The target is a DUF2218 domain-containing protein from Terasakiella pusilla.

Target sequence: MIGCHAIVKTEQASKYLQQLCKHFSHKIEVEYTPTAGLIKFPPAFCELKATPDSLTFYFETESTENQKVYQDVLESHLVRFAHKETLSFVWKEGAV

Starting minibinder: SQARRNTREIERRSQKAFRKHYREFEREYRKLFREYLAGIIPNEREFRRKVREAERKMYRKFRDDLYEIYDEILG

The predicted pose of the binder on its target:
């Protein structure tokens, strides 16, 4: 398994975490609080963490090729909620 | 629940897809190994490079299947 993460700077992190997790929970298994989330993305998973100024995504995949699937899913859905700001995603290998 | 059923279906489909592509990779690996033993692939470094390429191809095919699975379930 190969780790991948992004730290997105925003003061709306908890709001976006909850919106994203609630949306996915209708379709796949999700557990979340206002500050932490776990989305099951078989064969991977995605952890989310919210602080007052950042939203962090972390997931593990079998390969760097598979990372793109989850990056695209997360980015495309988050854009739906962040219509008042432009979010920047910089994906890096490894844990935070 | 629908979320639980969907998660299990994604897991089932992804496991099936991975096994398919992994078997294809295993066949390519054995072909490459025979070529290495026969001297067609001249050294271990080149053999390992070709194996890494075959493995990347396997994961690219698996990735394409994952896109389809998630597009169908989450779209």
């Amino acid at each position: 398994m190969i780790g991948c993460h992004a730290i997105v700077k925003t003061e709306q992190a908890s709001k976006y975490l909850q919106q994203l997790c609630k949306h996915f929970s209708h379709k796949i298994e999700v557990e979340y609080t206002p500050t932490a989330g776990l989305i099951k993305f078989p064969p991977a998973f995605c952890e989310l963490k919210a602080t007052p100024d950042s939203l962090t995504f972390y997931f593990e995949t079998e390969s760097t090729e598979n990372q793109k699937v989850y990056q695209d899913v997360l980015e495309s859905h988050l854009v739906r909620f962040a219509h008042k700001e432009t979010l920047s995603f910089v994906w890096k290998e490894g844990a935070v | 629940s629908q979320a639980r059923r969907n998660t299990r279906e994604i897991e089932r489909r992804s496991q099936k897809a991975f096994r398919k592509h992994y078997r294809e990779f295993e066949r390519e690996y054995r072909k490459l190994f025979r070529e290495y033993l026969a001297g067609i692939i001249p050294n271990e470094r080149e053999f390992r490079r070709k194996v890494r390429e075959a493995e990347r191809k396997m994961y690219r095919k698996f990735r394409d299947d994952l896109y389809e699975i998630y597009d169908e379930i989450l779209g």

Every structure here is computed, and every verdict on binding comes from a prediction about the interface rather than a measurement.

## Round 1: positions 4 and 63

What happens when the binder changes arginine 4 to isoleucine and arginine 63 to phenylalanine? The variant ranks far lower, so the start remains the parent sequence. Arg4, in the first helix, forms a salt bridge with target Glu29, while Arg63, in the second, lies against target Glu65, Asn66 and Val69. Hydrophobic replacements may suit these largely polar surroundings poorly, but no reliable complex emerges to show it.

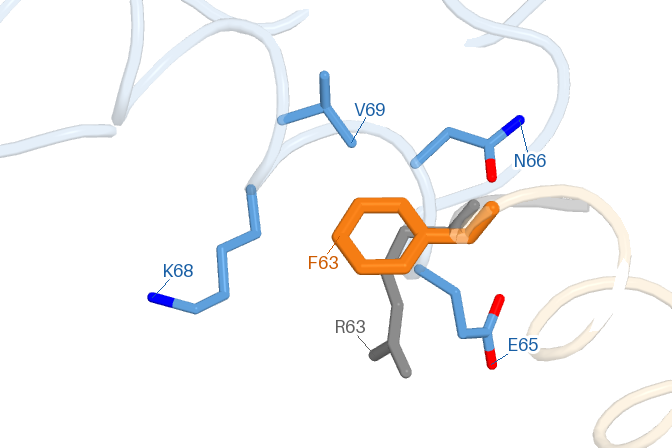
Arginine 63 to phenylalanine near target Glu65, Asn66 and Val69, with the old side chain gray, the new one orange and target residues blue. Here and below, any dashes link polar atoms that lie close in one sampled model; the text follows the consensus of the predictions, so the two can differ.

## Round 2: positions 7, 54, 70 and 73

How do threonine 7 to serine, alanine 54 to leucine, tyrosine 70 to leucine and isoleucine 73 to phenylalanine fare together? They score below the parent sequence and are dropped. Ser7 keeps a hydrogen bond to the backbone of target Glu29 but loses target Pro42. Leu70, lacking a hydroxyl, gives up tyrosine's hydrogen bonds to the backbone of target Phe41 and Pro42. Either loss could matter, whereas positions 54 and 73 make little or no contact.

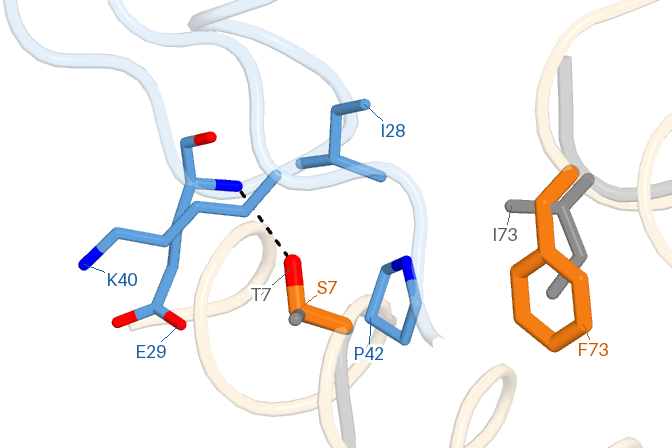
Threonine 7 to serine and isoleucine 73 to phenylalanine, with target Ile28, Glu29, Lys40 and Pro42.

## Round 3: positions 67 and 75

What comes of tyrosine 67 to arginine with glycine 75 to proline? The pair ranks higher, giving a new parent sequence. Arg67 trades tyrosine's hydrogen bonds with target Lys68 and Asp72 for a salt bridge to Asp72, still touching target Val69. At the binder's tip, where glycine had no lasting contact, the backbone of Pro75 hydrogen-bonds to target His77 and Arg80. Charge pairing, a stiffer tail or both may help.

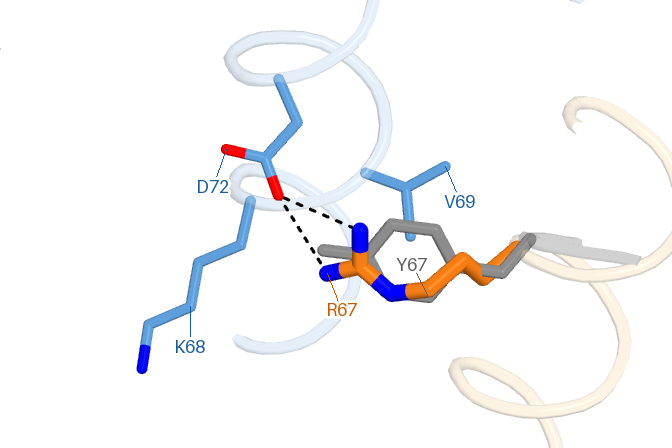
Tyrosine 67 to arginine beside target Lys68, Val69 and Asp72.

## Round 4: positions 4, 62, 63 and 67

Where do arginine 4 to lysine, phenylalanine 62 to isoleucine, arginine 63 to histidine and arginine 67 to glutamine leave the design? It ranks lower, and the parent sequence stands. Lys4 still meets target Glu29, but Ile62 only grazes target Asn66, and His63 touches target Val69 instead of Glu65. Neutral Gln67 loses the salt bridge to target Asp72 and most of its contact with Val69. The cost may be shared.

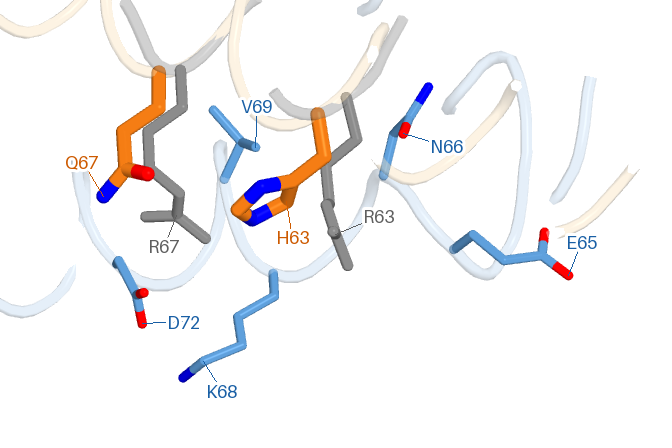
Arginine 63 to histidine and arginine 67 to glutamine near target Glu65, Val69 and Asp72.

## Round 5: positions 7 and 66

What follows from threonine 7 to glycine and leucine 66 to histidine? The swaps are predicted to destabilize the complex severely and are discarded. Thr7 sits against target Glu29 and Pro42, and Leu66 against target Pro43, Asn66 and Tyr70. No dependable pose is found, but glycine tends to weaken helices, and histidine would bring a polar ring into a largely hydrophobic spot.

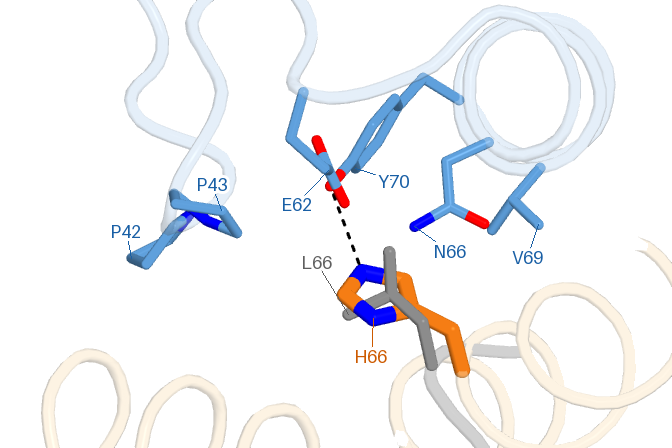
Leucine 66 to histidine among target Pro43, Asn66, Val69 and Tyr70.

## Round 6: positions 66 and 70

How does the binder respond to leucine 66 to isoleucine and tyrosine 70 to tryptophan? It scores below the parent sequence, which stays. Isoleucine branches closer to the backbone and only brushes the target residues that leucine rested against. Trp70 reaches target Ile28 but loses the hydrogen bonds to target Phe41 and Pro42. Shape and polar atoms seem to count for more than bulk here.

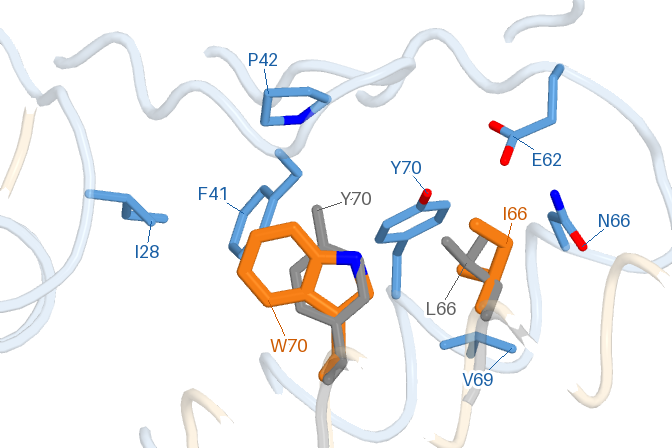
Tyrosine 70 to tryptophan and leucine 66 to isoleucine near target Ile28, Phe41, Pro42 and Tyr70.

## Round 7: positions 14 and 70

What about serine 14 to methionine with tyrosine 70 to isoleucine? This variant ranks lower and is set aside. Met14 skims target Pro42 and Pro43 much as serine does. Ile70 finds hydrophobic contact with target Phe41, Val69 and Val73, but gives up the backbone hydrogen bonds and the contact with the target's own Tyr70. That makes position 70 the likelier cause.

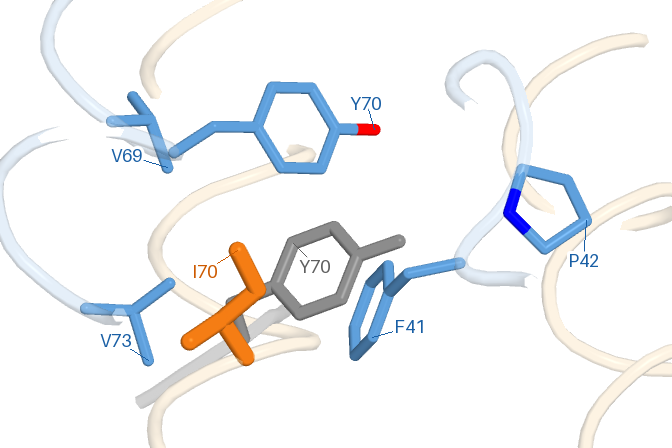
Tyrosine 70 to isoleucine among target Phe41, Pro42, Val69, Tyr70 and Val73.

## Round 8: positions 3, 4, 62 and 66

What is the effect of alanine 3 to leucine, arginine 4 to glutamine, phenylalanine 62 to tyrosine and leucine 66 to aspartate? The design scores far below the parent sequence and goes no further. The original residues touch target Ile28, Glu29, Asn66 and the patch around Tyr70, respectively. Burying aspartate's charge in that patch would probably be costly, though without a credible pose no swap can be singled out.

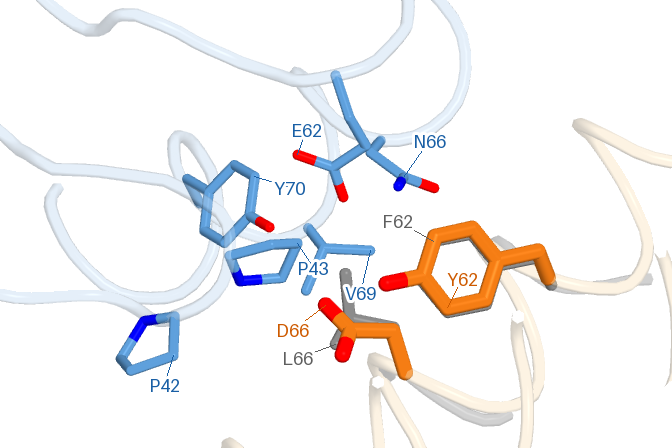
Phenylalanine 62 to tyrosine and leucine 66 to aspartate, laid onto the parent sequence's pose near target Pro43, Asn66 and Tyr70.

## Round 9: positions 3, 14, 63 and 66

How does the prediction treat alanine 3 to leucine, serine 14 to phenylalanine, arginine 63 to asparagine and leucine 66 to valine? It ranks them far lower, and none is kept. The larger residues might crowd target Ile28 and the Pro42–Pro43 loop, while the shorter ones might fall short of target Glu65 and Tyr70. These remain guesses, since the binder's placement is uncertain.

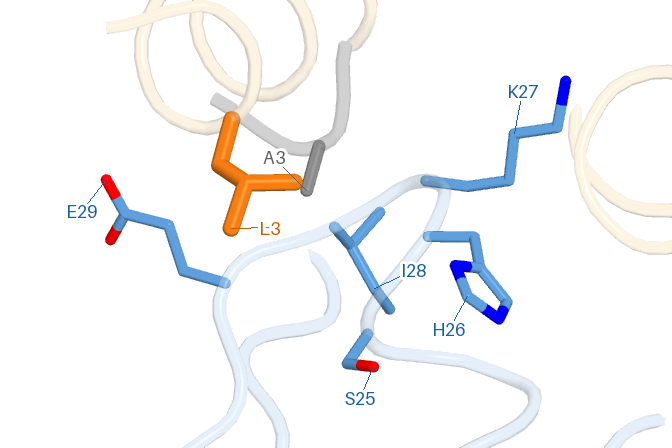
Alanine 3 to leucine beside target Lys27, Ile28 and Glu29.

## Round 10: positions 4 and 67

What do arginine 4 to glutamate and arginine 67 to phenylalanine do? The variant ranks about level with the parent sequence, which is retained. Glu4 puts a negative charge near target Glu29. Phe67 loses the salt bridge but spreads across target Lys68, Val69 and Asp72, and binder Arg63 now pairs with target Glu65. These gains may offset the less favorable charges.

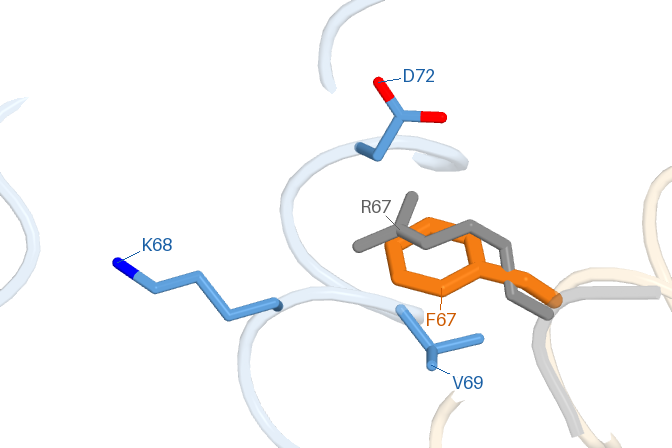
Arginine 67 to phenylalanine against target Lys68, Val69 and Asp72.

## Round 11: positions 59 and 73

How do tyrosine 59 to tryptophan and isoleucine 73 to phenylalanine perform? They are predicted to stabilize the complex, and both enter the parent sequence. Trp59 meets target Ser63 and Glu65 just as tyrosine does, and Phe73, like isoleucine, hardly reaches target Lys27. Binder Leu74 picks up target Val73. Larger rings may cover more surface, but the contacts explain little of the gain.

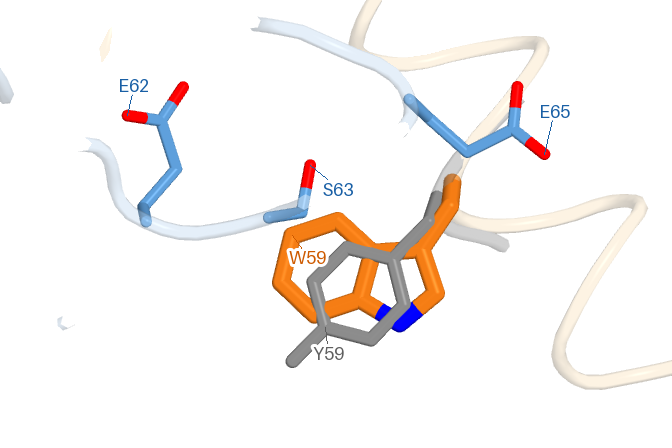
Tyrosine 59 to tryptophan beside target Glu62, Ser63 and Glu65.

## Round 12: positions 11, 38, 62 and 63

What results from glutamate 11 to tryptophan, alanine 38 to arginine, phenylalanine 62 to glutamate and arginine 63 to glutamine? The combination scores above the parent sequence and replaces it. Trp11 extends its contact from target Pro42 to Pro43, while position 38 stays clear of the target. Glu62 hydrogen-bonds to target Asn66, which phenylalanine merely leaned against. Gln63 exchanges a salt bridge with target Glu65 for a hydrogen bond to its backbone and touches target Val69. Polar partners plausibly suit this end of the target helix, though no swap is tested alone.

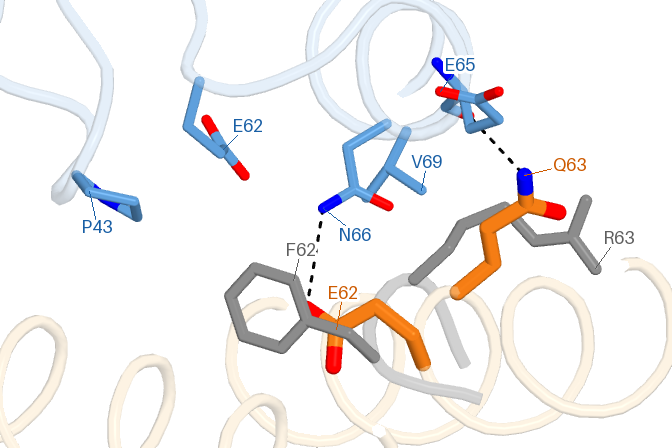
Arginine 63 to glutamine and phenylalanine 62 to glutamate near target Glu65, Asn66 and Val69.

## Round 13: positions 10 and 62

Where does isoleucine 10 to valine with glutamate 62 to tyrosine land? It ranks far lower, leaving the parent sequence in place. The smaller Val10 still touches target Pro42. Tyr62 rests against target Asn66 without glutamate's hydrogen bond. That bond is the visible loss, although it may not account for so large a drop.

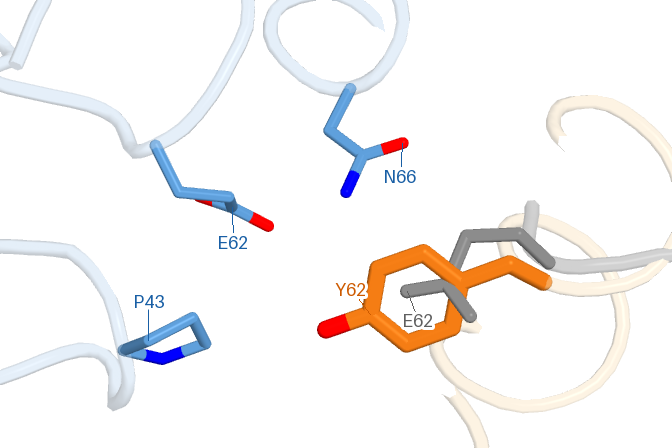
Glutamate 62 to tyrosine near target Pro43, Glu62 and Asn66.

## Round 14: positions 3, 62, 67 and 70

What happens with alanine 3 to threonine, glutamate 62 to aspartate, arginine 67 to tyrosine and tyrosine 70 to methionine? The set is predicted to destabilize the complex sharply and is dropped. Thr3 adds contact with target Lys27, and Tyr67 replaces the salt bridge to target Asp72 with a hydrogen bond. Asp62 still bonds to target Asn66 but sits near the like charge of target Glu62. Met70 loses the hydrogen bonds to target Phe41 and Pro42, and the binder's first helix sheds contacts along the same stretch. Repulsion and a looser fit may both contribute.

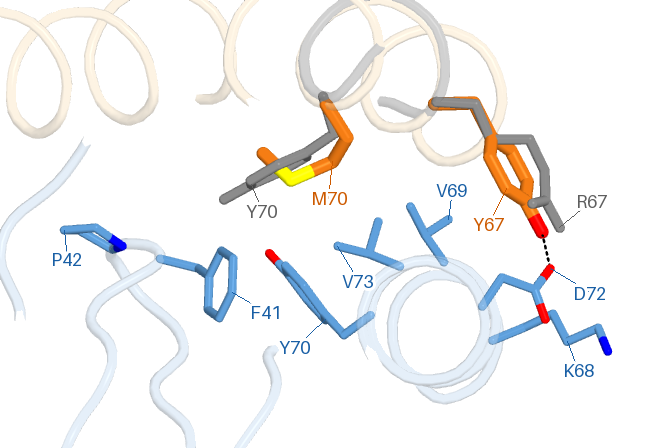
Tyrosine 70 to methionine and arginine 67 to tyrosine near target Phe41, Pro42, Val69 and Asp72.

## Round 15: positions 14 and 74

How do serine 14 to alanine and leucine 74 to methionine compare with the parent sequence? They score below it and are not kept. Ala14 remains at the fringe, near target Pro43. Met74 preserves leucine's contacts with target Phe24, Lys27 and Ile28 and adds Val73, but the binder's backbone at 74 and 75 stops hydrogen-bonding to target His77. Methionine may be shifting the tail out of position.

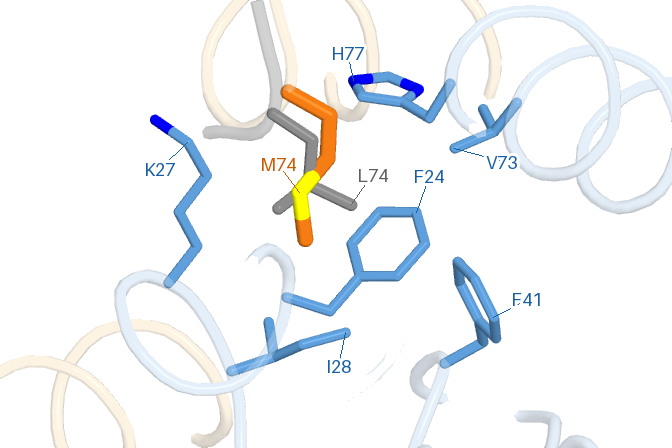
Leucine 74 to methionine among target Phe24, Lys27, Ile28, Val73 and His77.

## Round 16: positions 11 and 67

What changes with tryptophan 11 to glutamate and arginine 67 to tyrosine? The ranking hardly moves, and the parent sequence carries on. Glu11 keeps target Pro42 but loses Pro43, while Tyr67 hydrogen-bonds to target Asp72 in place of the salt bridge. Both positions appear tolerant. Binder Tyr70 also loses its hydrogen bonds here, suggesting that they are not its whole value.

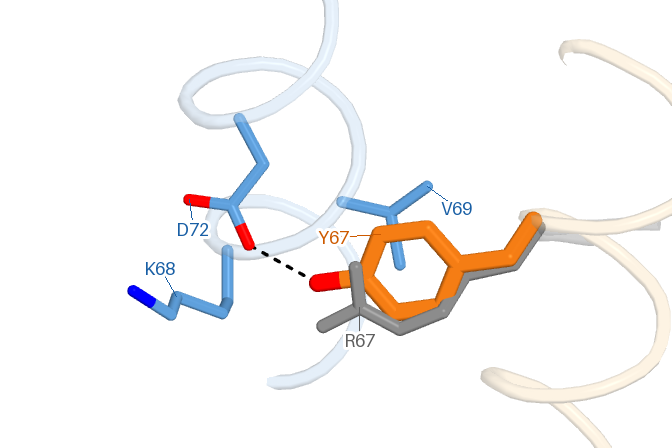
Arginine 67 to tyrosine beside target Lys68, Val69 and Asp72.

## Round 17: positions 15 and 66

What is the result of glutamine 15 to leucine and leucine 66 to phenylalanine? The variant ranks far lower and is discarded, with no trustworthy pose. Gln15 has no lasting contact with the target, whereas Leu66 nestles among target Asn66, Val69 and Tyr70. A ring too bulky for that space is the likelier explanation.

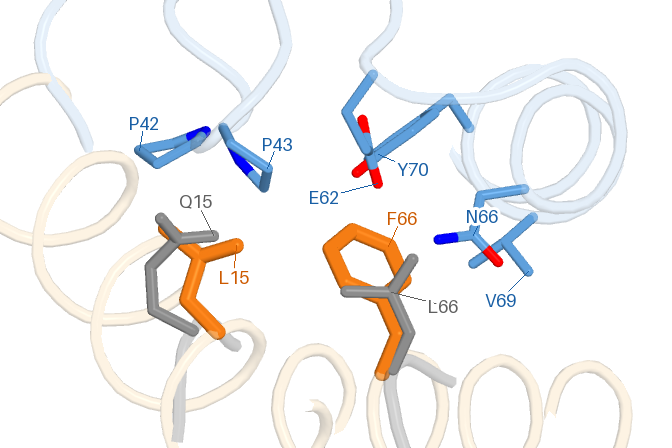
Leucine 66 to phenylalanine and glutamine 15 to leucine, laid onto the parent sequence's pose with target Asn66, Val69 and Tyr70.

## What the predictions favor

The best design comes from round 12 and includes the swaps of rounds 3 and 11. It ranks far higher than the start, with a confidently predicted interface.

Final sequence: SQARRNTREIWRRSQKAFRKHYREFEREYRKLFREYLRGIIPNEREFRRKVREAERKMWRKEQDDLREIYDEFLP

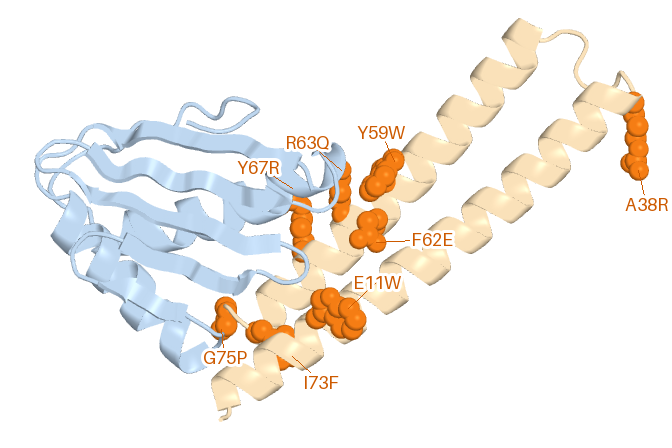
The final complex, with the target pale blue, the binder pale orange and side chains that differ from the start as orange spheres.

The predictions favor a binder that keeps Leu66 against target Asn66, Val69 and Tyr70, and its own Tyr70 against target Phe41 and Pro42. Every variant replacing either ranks lower, though always alongside other swaps.

Around this center, they favor hydrogen-bonding side chains at 62 and 63, glutamate and glutamine, facing target Asn66 and Glu65, with tryptophan at 59. At the tail, Leu74 fits against target Phe24, Lys27 and Ile28, and the Pro75 backbone meets His77 and Arg80. In the first helix, small Ala3, Thr7 and Ile10 follow the target from Ile28 and Glu29 to Pro42. Positions 4, 11 and 67 look more forgiving, with arginine or an aromatic ring serving at 67 near target Val69 and Asp72.

The changes to avoid, by these predictions, are a different shape or polarity at 66, loss of the tyrosine at 70, and probably tyrosine at 62 or a smaller residue at 7.